Side-chain edits in a minibinder against an HTH cro/C1-type domain-containing protein

The starting design was a 75-residue, three-helix minibinder, modelled with every helix touching its target, an HTH cro/C1-type domain-containing protein.

Starting binder: SIKSKLRRFEVLADNADPGDSRAIRNLLRYAERLTEEYQRLKRDGVVFDAETLELYERLKKANRRNIIIERRFLR

Target: MSALLKQAIEHWDFVAPLLQKPKNDDEYRIMAESVDELLEIIGRDENHPLKSLLLRMADLLEAYDAETYPDEPSDPKGMLAFLMEQHKLRQSDLPEVGTQSVVSEILSGKRELNVRQIKALCERFGCSPAVFMP

The predicted pose of the binder on its target:
């Protein structure tokens, strides 16, 4: 048995919780908190020696969370309202969509977004057209 | 409501191109504001239902991934 393997076996109990895919939500939460702490330790140092540990742990969290999110019903007007709130925009602040009254009708559901308007919104907010379509 | 906002965040996060730096920066800002709102409601004594708790956990998962992308660890 190699000396490296002997040392790994000896210290396995210390490190195994961070090197194995979580088996349940409690283990997931512990690893996720450890990733958060590790992000603070590493900061923006792209060459930090612990970067490989961080990336391995992140991969394990993603493997645990391999569930497919359920499809949500399409709600383009709700998404528009959310993005306007996050960007502190009034209904008159979207000339690429239309006049204030056009935006008001879209938000109330009296008018649907068309392809041109969706493209303009995605260019403005930096998002996929899919968020405005099923 | 905070639940509907968390749902909108999830849709945005699930559909974001990780190579689109503007999309990632926006998501980081949305997550920061939603976390502040969630924590404020919690301090004010609001009791969240199971769906809202789950949506907040999903926000934290997406935000963690986006921080790593923004710091250029996963290009």
């Amino acid at each position: 048995m190699s000396a490296l393997l002997k040392q790994a076996i000896e210290h396995w109990d210390f490190v195994a919780p961070l090197l194995q895919k979580p088996k349940n939500d409690d283990e997931y939460r512990i690893m996720a908190e450890s990733v958060d702490e590790l992000l603070e330790i590493i900061g923006r140092d792209e060459n930090h020696p612990l970067k490989s540990l961080l990336l391995r742990m992140a991969d394990l969290l993603e493997a645990y969370d391999a569930e497919t999110y359920p499809d949500e019903p399409s709600d383009p007007k709700g998404m528009l309202a959310f993005l306007m709130e996050q960007h502190k925009l009034r209904q008159s602040d979207l000339p690429e969509v239309g006049t204030q009254s056009v935006v008001s009708e879209i938000l109330s559901g009296k008018r649907e977004l068309n392809v041109r308007q969706i493209k303009a919104l995605c260019e403005r907010f930096g998002c996929s057209p899919a968020v405005f379509m099923p | 409501s905070i639940k509907s906002k968390l749902r909108r965040f999830e849709v945005l996060a699930d559909n974001a191109d990780p190579g689109d730096s503007r999309a990632i920066r926006n998501l980081l800002r949305y997550a920061e504001r939603l976390t502040e709102e969630y924590q404020r409601l919690k301090r004010d004594g609001v009791v969240f239902d199971a769906e809202t708790l789950e949506l907040y956990e999903r926000l934290k998962k997406a935000n963690r991934r986006n921080i790593i992308i923004e710091r250029r660890f996963l290009r």

Binder helix 1 lay across a hydrophobic patch formed by the target's Met79, Phe82 and Val131. Helix 2 reached the target's Gln86 and His87, while helix 3 set basic side chains against acidic target residues, including Asp36, Glu62 and Asp65.

None of these binders was made or assayed, so every structure and outcome was a prediction. Each step was compared with the parent, the best design up to that point.

1. The binder with F73Y was predicted to bind about as avidly as the parent. In the binder's tail, Phe73 had rested against the target's Ile42, Glu46, Lys51 and Leu54, whereas tyrosine found no lasting partner. Losing those contacts at no clear cost suggested that they contributed little. The parent was kept.

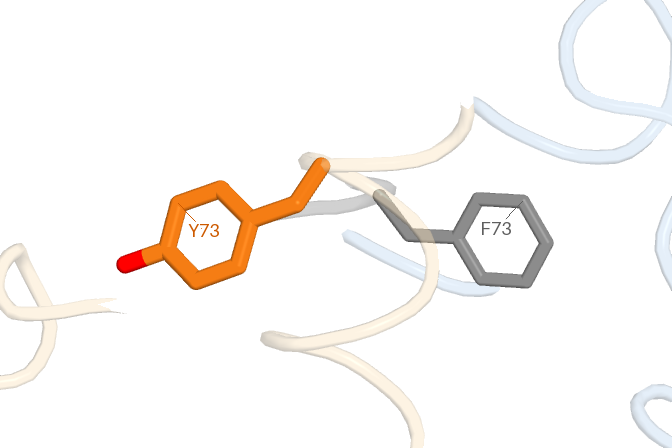
F73Y, with the old side chain in gray and the new in orange; target residues, blue in close-ups, were too distant to draw here. Dashes in these pictures mark polar contacts in a single prediction; the text follows the consensus of the predictions, so the two can differ.

2. The Y30N/R72H change was computed to hurt binding. On binder helix 2, Tyr30 had nestled against the target's Leu83, Gln86 and His87, hydrogen bonding to the histidine. On helix 3, Arg72 had paired with target Glu46. The variant could not be placed reliably, so this step could not apportion the loss, and both edits were dropped.

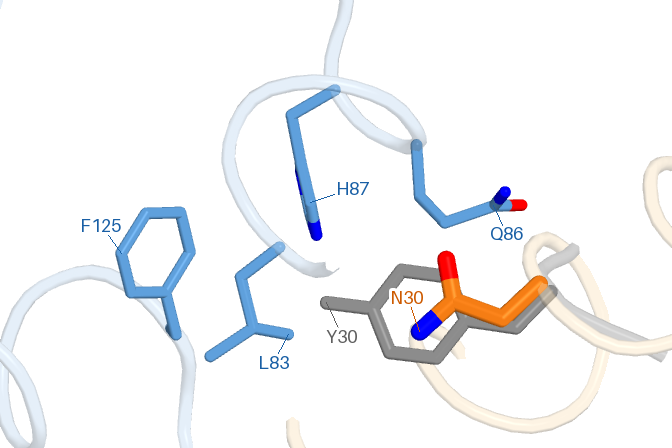
Y30N beside target Leu83, Gln86, His87 and Phe125.

3. I68T rendered the modelled binder less sticky toward the target. Ile68, on binder helix 3, had only grazed the target's Leu39, Leu54, Leu55 and Ala58. No dependable pose emerged for threonine, but a smaller, more polar side chain plausibly suited that greasy surface less well. Isoleucine stayed.

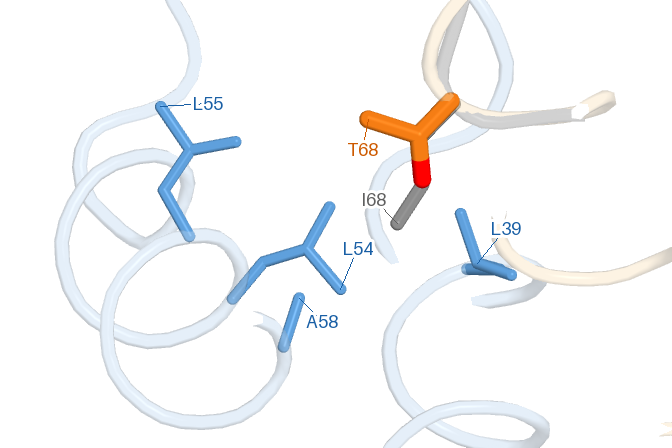
I68T overlaid on the parent's pose, near target Leu39, Leu54, Leu55 and Ala58.

4. The predicted binding call for L12F was a loss. Leu12, on binder helix 1, had sat among the target's Met79, Phe82, Leu83 and Val131. Phenylalanine kept the hydrophobic character, so its larger, rigid ring may simply have lacked room, although the variant's placement was too uncertain to show that. The edit was discarded.

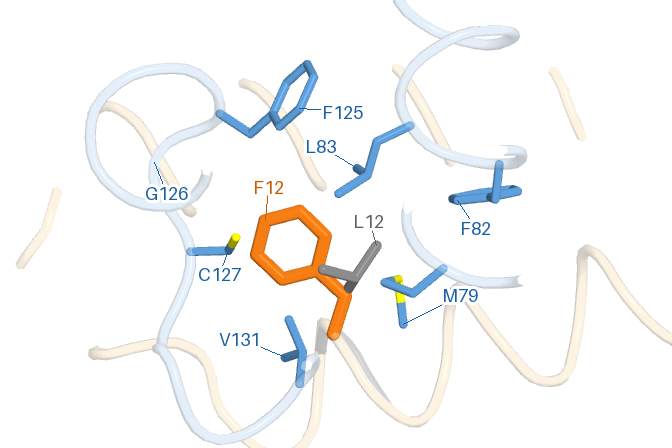
L12F on the parent's pose, among target Met79, Phe82, Leu83 and Val131.

5. The R7Y/E10W change decreased the binder's computed affinity. On binder helix 1, Arg7 had brushed target Glu72, and Glu10 had brushed target Tyr69. With aromatic rings at both positions, no trustworthy complex emerged. Those faint earlier contacts did not explain the loss, and neither edit was kept.

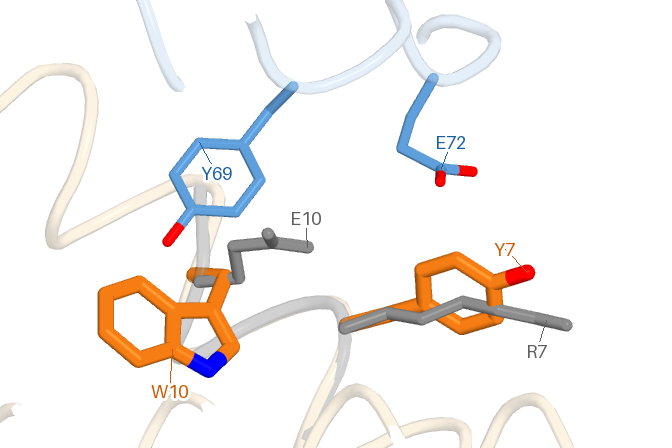
R7Y/E10W on the parent's pose, with target Tyr69 and Glu72.

6. With R64E, predicted binding went down. Arg64, on binder helix 3, had leaned on the target's Ala32 and Val35 and formed a salt bridge with its Asp36. The variant's pose was unresolved, but reversing the charge probably turned that attraction into repulsion. Arginine was retained.

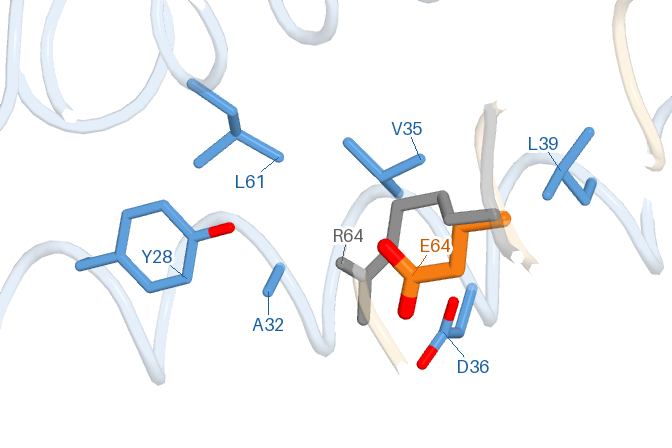
R64E on the parent's pose, facing target Ala32, Val35 and Asp36.

7. The binder with E70R was expected to bind less avidly than the parent. Glu70, on binder helix 3, had made a salt bridge with target Arg44. No reliable pose was found, though arginine would presumably have put two positive charges together. Even this acid-rich surface had a basic spot, and the glutamate stayed.

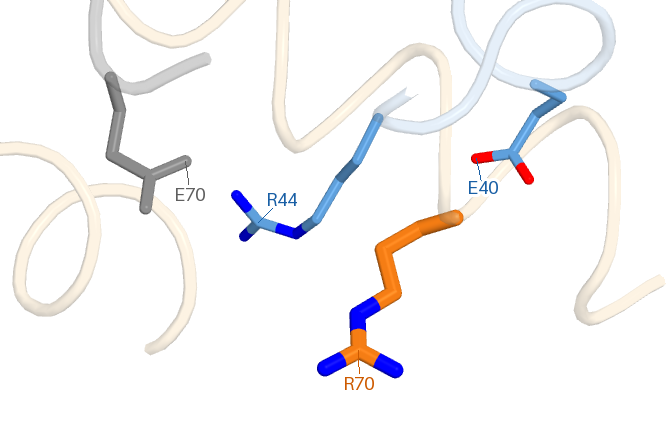
E70R on the parent's pose, near target Glu40 and Arg44.

8. The E10L change was predicted to help binding greatly. Position 10 on binder helix 1 merely traded a glancing contact with target Tyr69 for one with Glu72. Nearby, binder Val11 also reached Glu72, and binder Arg8 exchanged its salt bridge with target Asp75 for a hydrogen bond to the target backbone at Pro73. Leucine itself touched so little that the likelier benefit was removing a negative charge beside an acidic target loop. This variant became the parent.

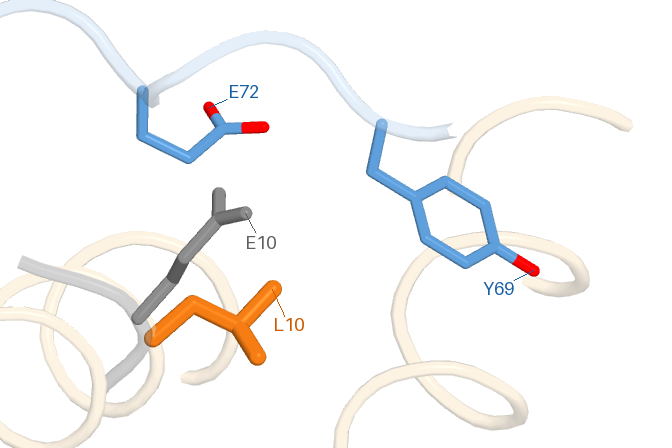
E10L beside target Tyr69 and Glu72.

9. K61R made the binder stickier in the prediction. In the parent, Lys61 on helix 3 had touched the target's Tyr28 and hydrogen bonded to its Tyr69. Arginine did both and added a salt bridge with target Asp65. Its broad guanidinium group probably served several partners more easily than lysine's single amine. The edit was carried forward.

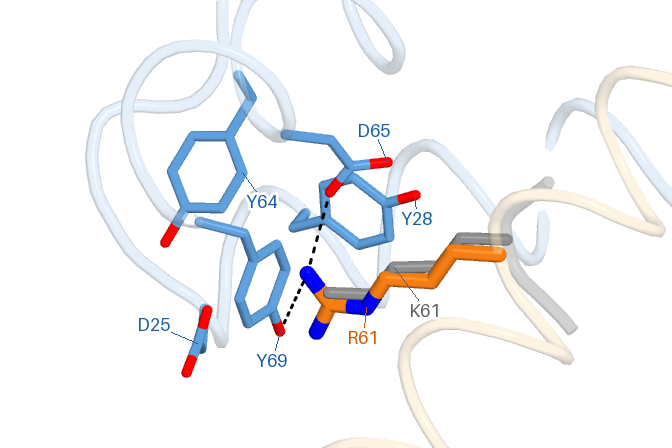
K61R among target Tyr28, Asp65 and Tyr69.

10. For R61P, the computed call was a large loss. The edit removed the binder arginine that had engaged the target's Tyr28, Asp65 and Tyr69, and the complex could no longer be modelled with confidence. Proline, lacking a backbone amide hydrogen, may also have disrupted helix 3. Arg61 remained in the parent.

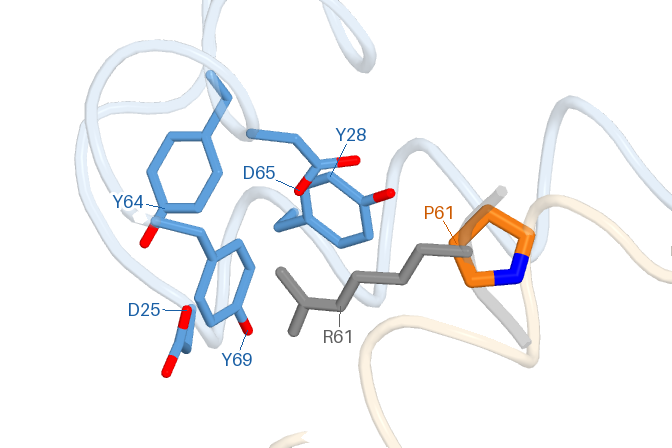
R61P on the parent's pose, with target Tyr28, Asp65 and Tyr69.

11. The R7K/L55V change left predicted affinity essentially unaltered. On binder helix 1, lysine still touched target Glu72 but lacked the salt bridge that Arg7 had by then formed. On helix 3, Val55 skimmed the same glutamate, as leucine had. Binder Arg8 regained its pairing with target Asp75, perhaps in compensation. These conservative edits were tolerated but not adopted.

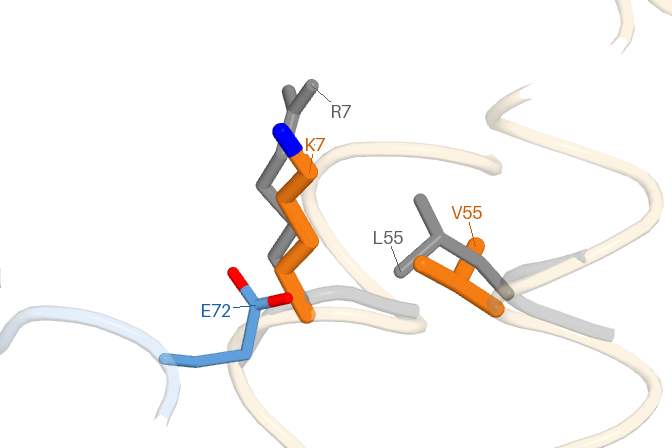
R7K/L55V around target Glu72.

12. With R7Y alone, modelled binding went down sharply. Tyrosine lay against target Glu72 without a salt bridge, and binder Ile68 lost touch with target Leu54. Lysine had also lacked that bridge, so the difference may have been a general need for positive charge near the acidic loop. The parent stood.

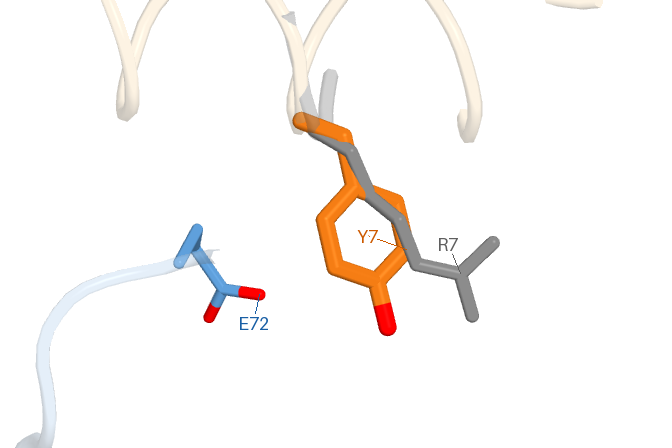
R7Y next to target Glu72.

13. The binder with E54L/R64Y was predicted to hold the target less avidly than the parent. On binder helix 3, Leu54 kept the contact with target Tyr69 and added Tyr28. Binder Tyr64 left the target's Ala32, Val35 and Asp36 for its Leu39, Leu54 and Leu55, while binder Lys60 took over the Asp36 salt bridge. The result fitted a preference for arginine at position 64, but neither edit was isolated, and neither was kept.

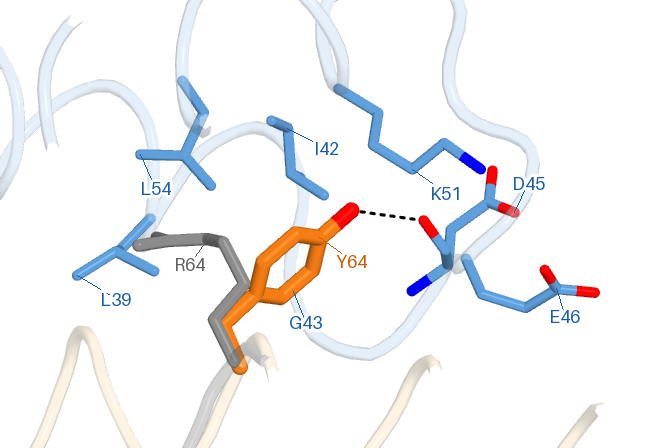
R64Y on the variant's pose, near target Leu39, Ile42 and Leu54.

14. The R7Y/L55V change hurt computed binding. Binder Tyr7 again met target Glu72 without pairing charges, and binder Val55 made no lasting contact. Because R7Y had been damaging alone, it was the likely cause, though the contacts did not explain why this loss was milder. The pair was set aside.

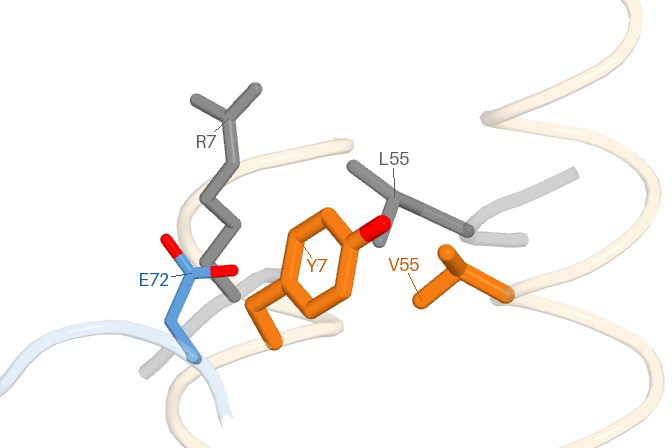
R7Y/L55V with target Glu72.

15. Y30N alone rendered the modelled binder far less sticky. Binder Tyr30 had spanned the target's Phe82, Leu83, Gln86 and His87, whereas asparagine reached only Gln86 and lost the hydrogen bond to His87. A short amide apparently could not replace both the ring's surface and the hydroxyl's reach. Tyrosine stayed.

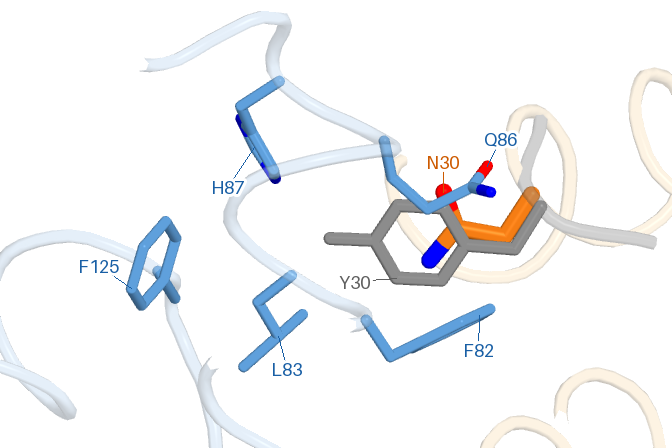
Y30N facing target Phe82, Leu83, Gln86 and His87.

16. The predicted call for L12A was no real change. Binder Leu12 had contacted the target's Met79, Phe82, Cys127 and Val131, while alanine only just reached Met79 and Val131. Taken with L12F, this suggested a site that tolerated empty space better than extra bulk. The parent kept its leucine.

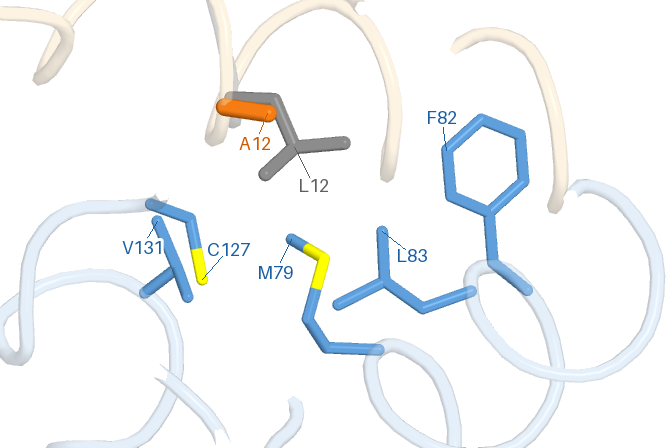
L12A among target Met79, Phe82, Cys127 and Val131.

17. The L34Y/L74E change greatly decreased expected affinity. On binder helix 2, Tyr34 preserved leucine's contact with target Phe82 and added a hydrogen bond to Gln86. In the binder's tail, Leu74 had grazed target Arg44 and Glu46, whereas glutamate lay on target Leu55, close to the like charge of Asp59. Binder Lys5 and Arg7 also lost their salt bridges. Repulsion at the tail or crowding by the ring could have been responsible, and both edits were dropped.

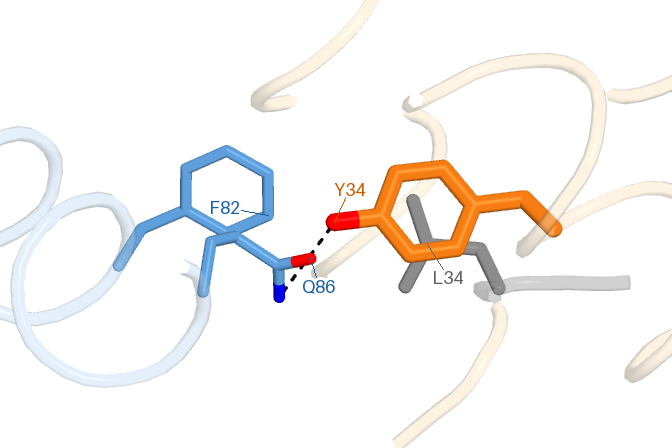
L34Y beside target Phe82 and Gln86.

18. With R8N/D14Q, predicted binding went up. On binder helix 1, Asn8 stayed against the target's Met79 and Phe82, and its hydrogen bond went to the target backbone at Gly78 instead of Pro73. Binder Asp14 had sat near the like charge of target Asp71; glutamine settled against that residue and hydrogen bonded to the backbone of neighbouring Glu72, which binder Arg7 released. Relief of repulsion was a plausible contributor, but the edits were never separated. Both entered the parent.

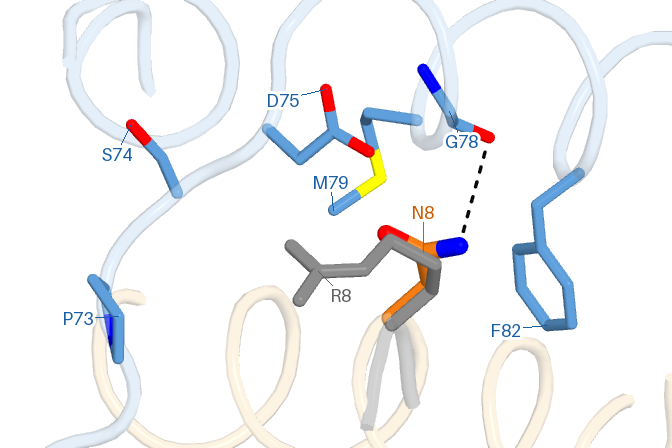
R8N near target Pro73, Gly78, Met79 and Phe82.

19. The binder with Q14K/N15H was expected to bind about as avidly as the parent. On binder helix 1, Lys14 gained a salt bridge with target Asp71 but gave up glutamine's bond to the Glu72 backbone, perhaps an even trade. Binder His15 touched the target's Ala130 and Val131, as asparagine had. The parent was unchanged.

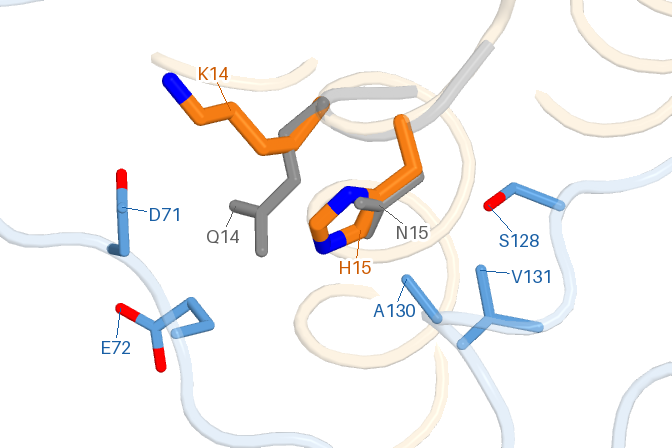
Q14K/N15H with target Asp71, Glu72, Ala130 and Val131.

The best design overall came from step 18. It carried R8N/E10L/D14Q/K61R and was predicted to bind far better than the start, with a confidently modelled interface.

Final binder: SIKSKLRNFLVLAQNADPGDSRAIRNLLRYAERLTEEYQRLKRDGVVFDAETLELYERLKRANRRNIIIERRFLR

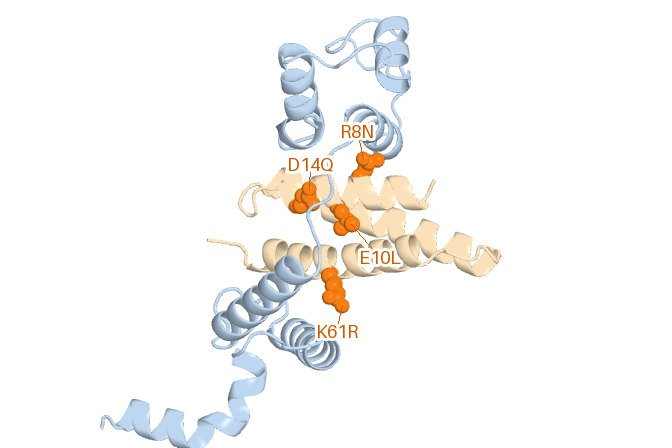
The final complex, with the target in pale blue, the binder in pale orange and the side chains changed from the start as orange spheres.

So what did this target want from a binder? On helix 1, the predictions favored avoiding acids beside the target loop bearing Asp71 and Glu72. That meant leucine at binder position 10, glutamine or lysine at 14 in designs carrying Asn8, and a basic side chain at 7. Position 12, facing the hydrophobic patch, accepted leucine or alanine.

On helix 2, they favored Tyr30, with its ring against the target's Phe82 and Leu83 and its hydroxyl available to His87. On helix 3, they favored charges matched locally: binder Arg61 with target Asp65, Arg64 with target Asp36, and Glu70 with target Arg44. Among these, hydrophobic Ile68 faced the target's leucines.

The predictions argued against reversing those charges, putting proline within helix 3, placing aromatic rings at binder positions 7 or 12, and replacing Tyr30 or Ile68 with small polar side chains.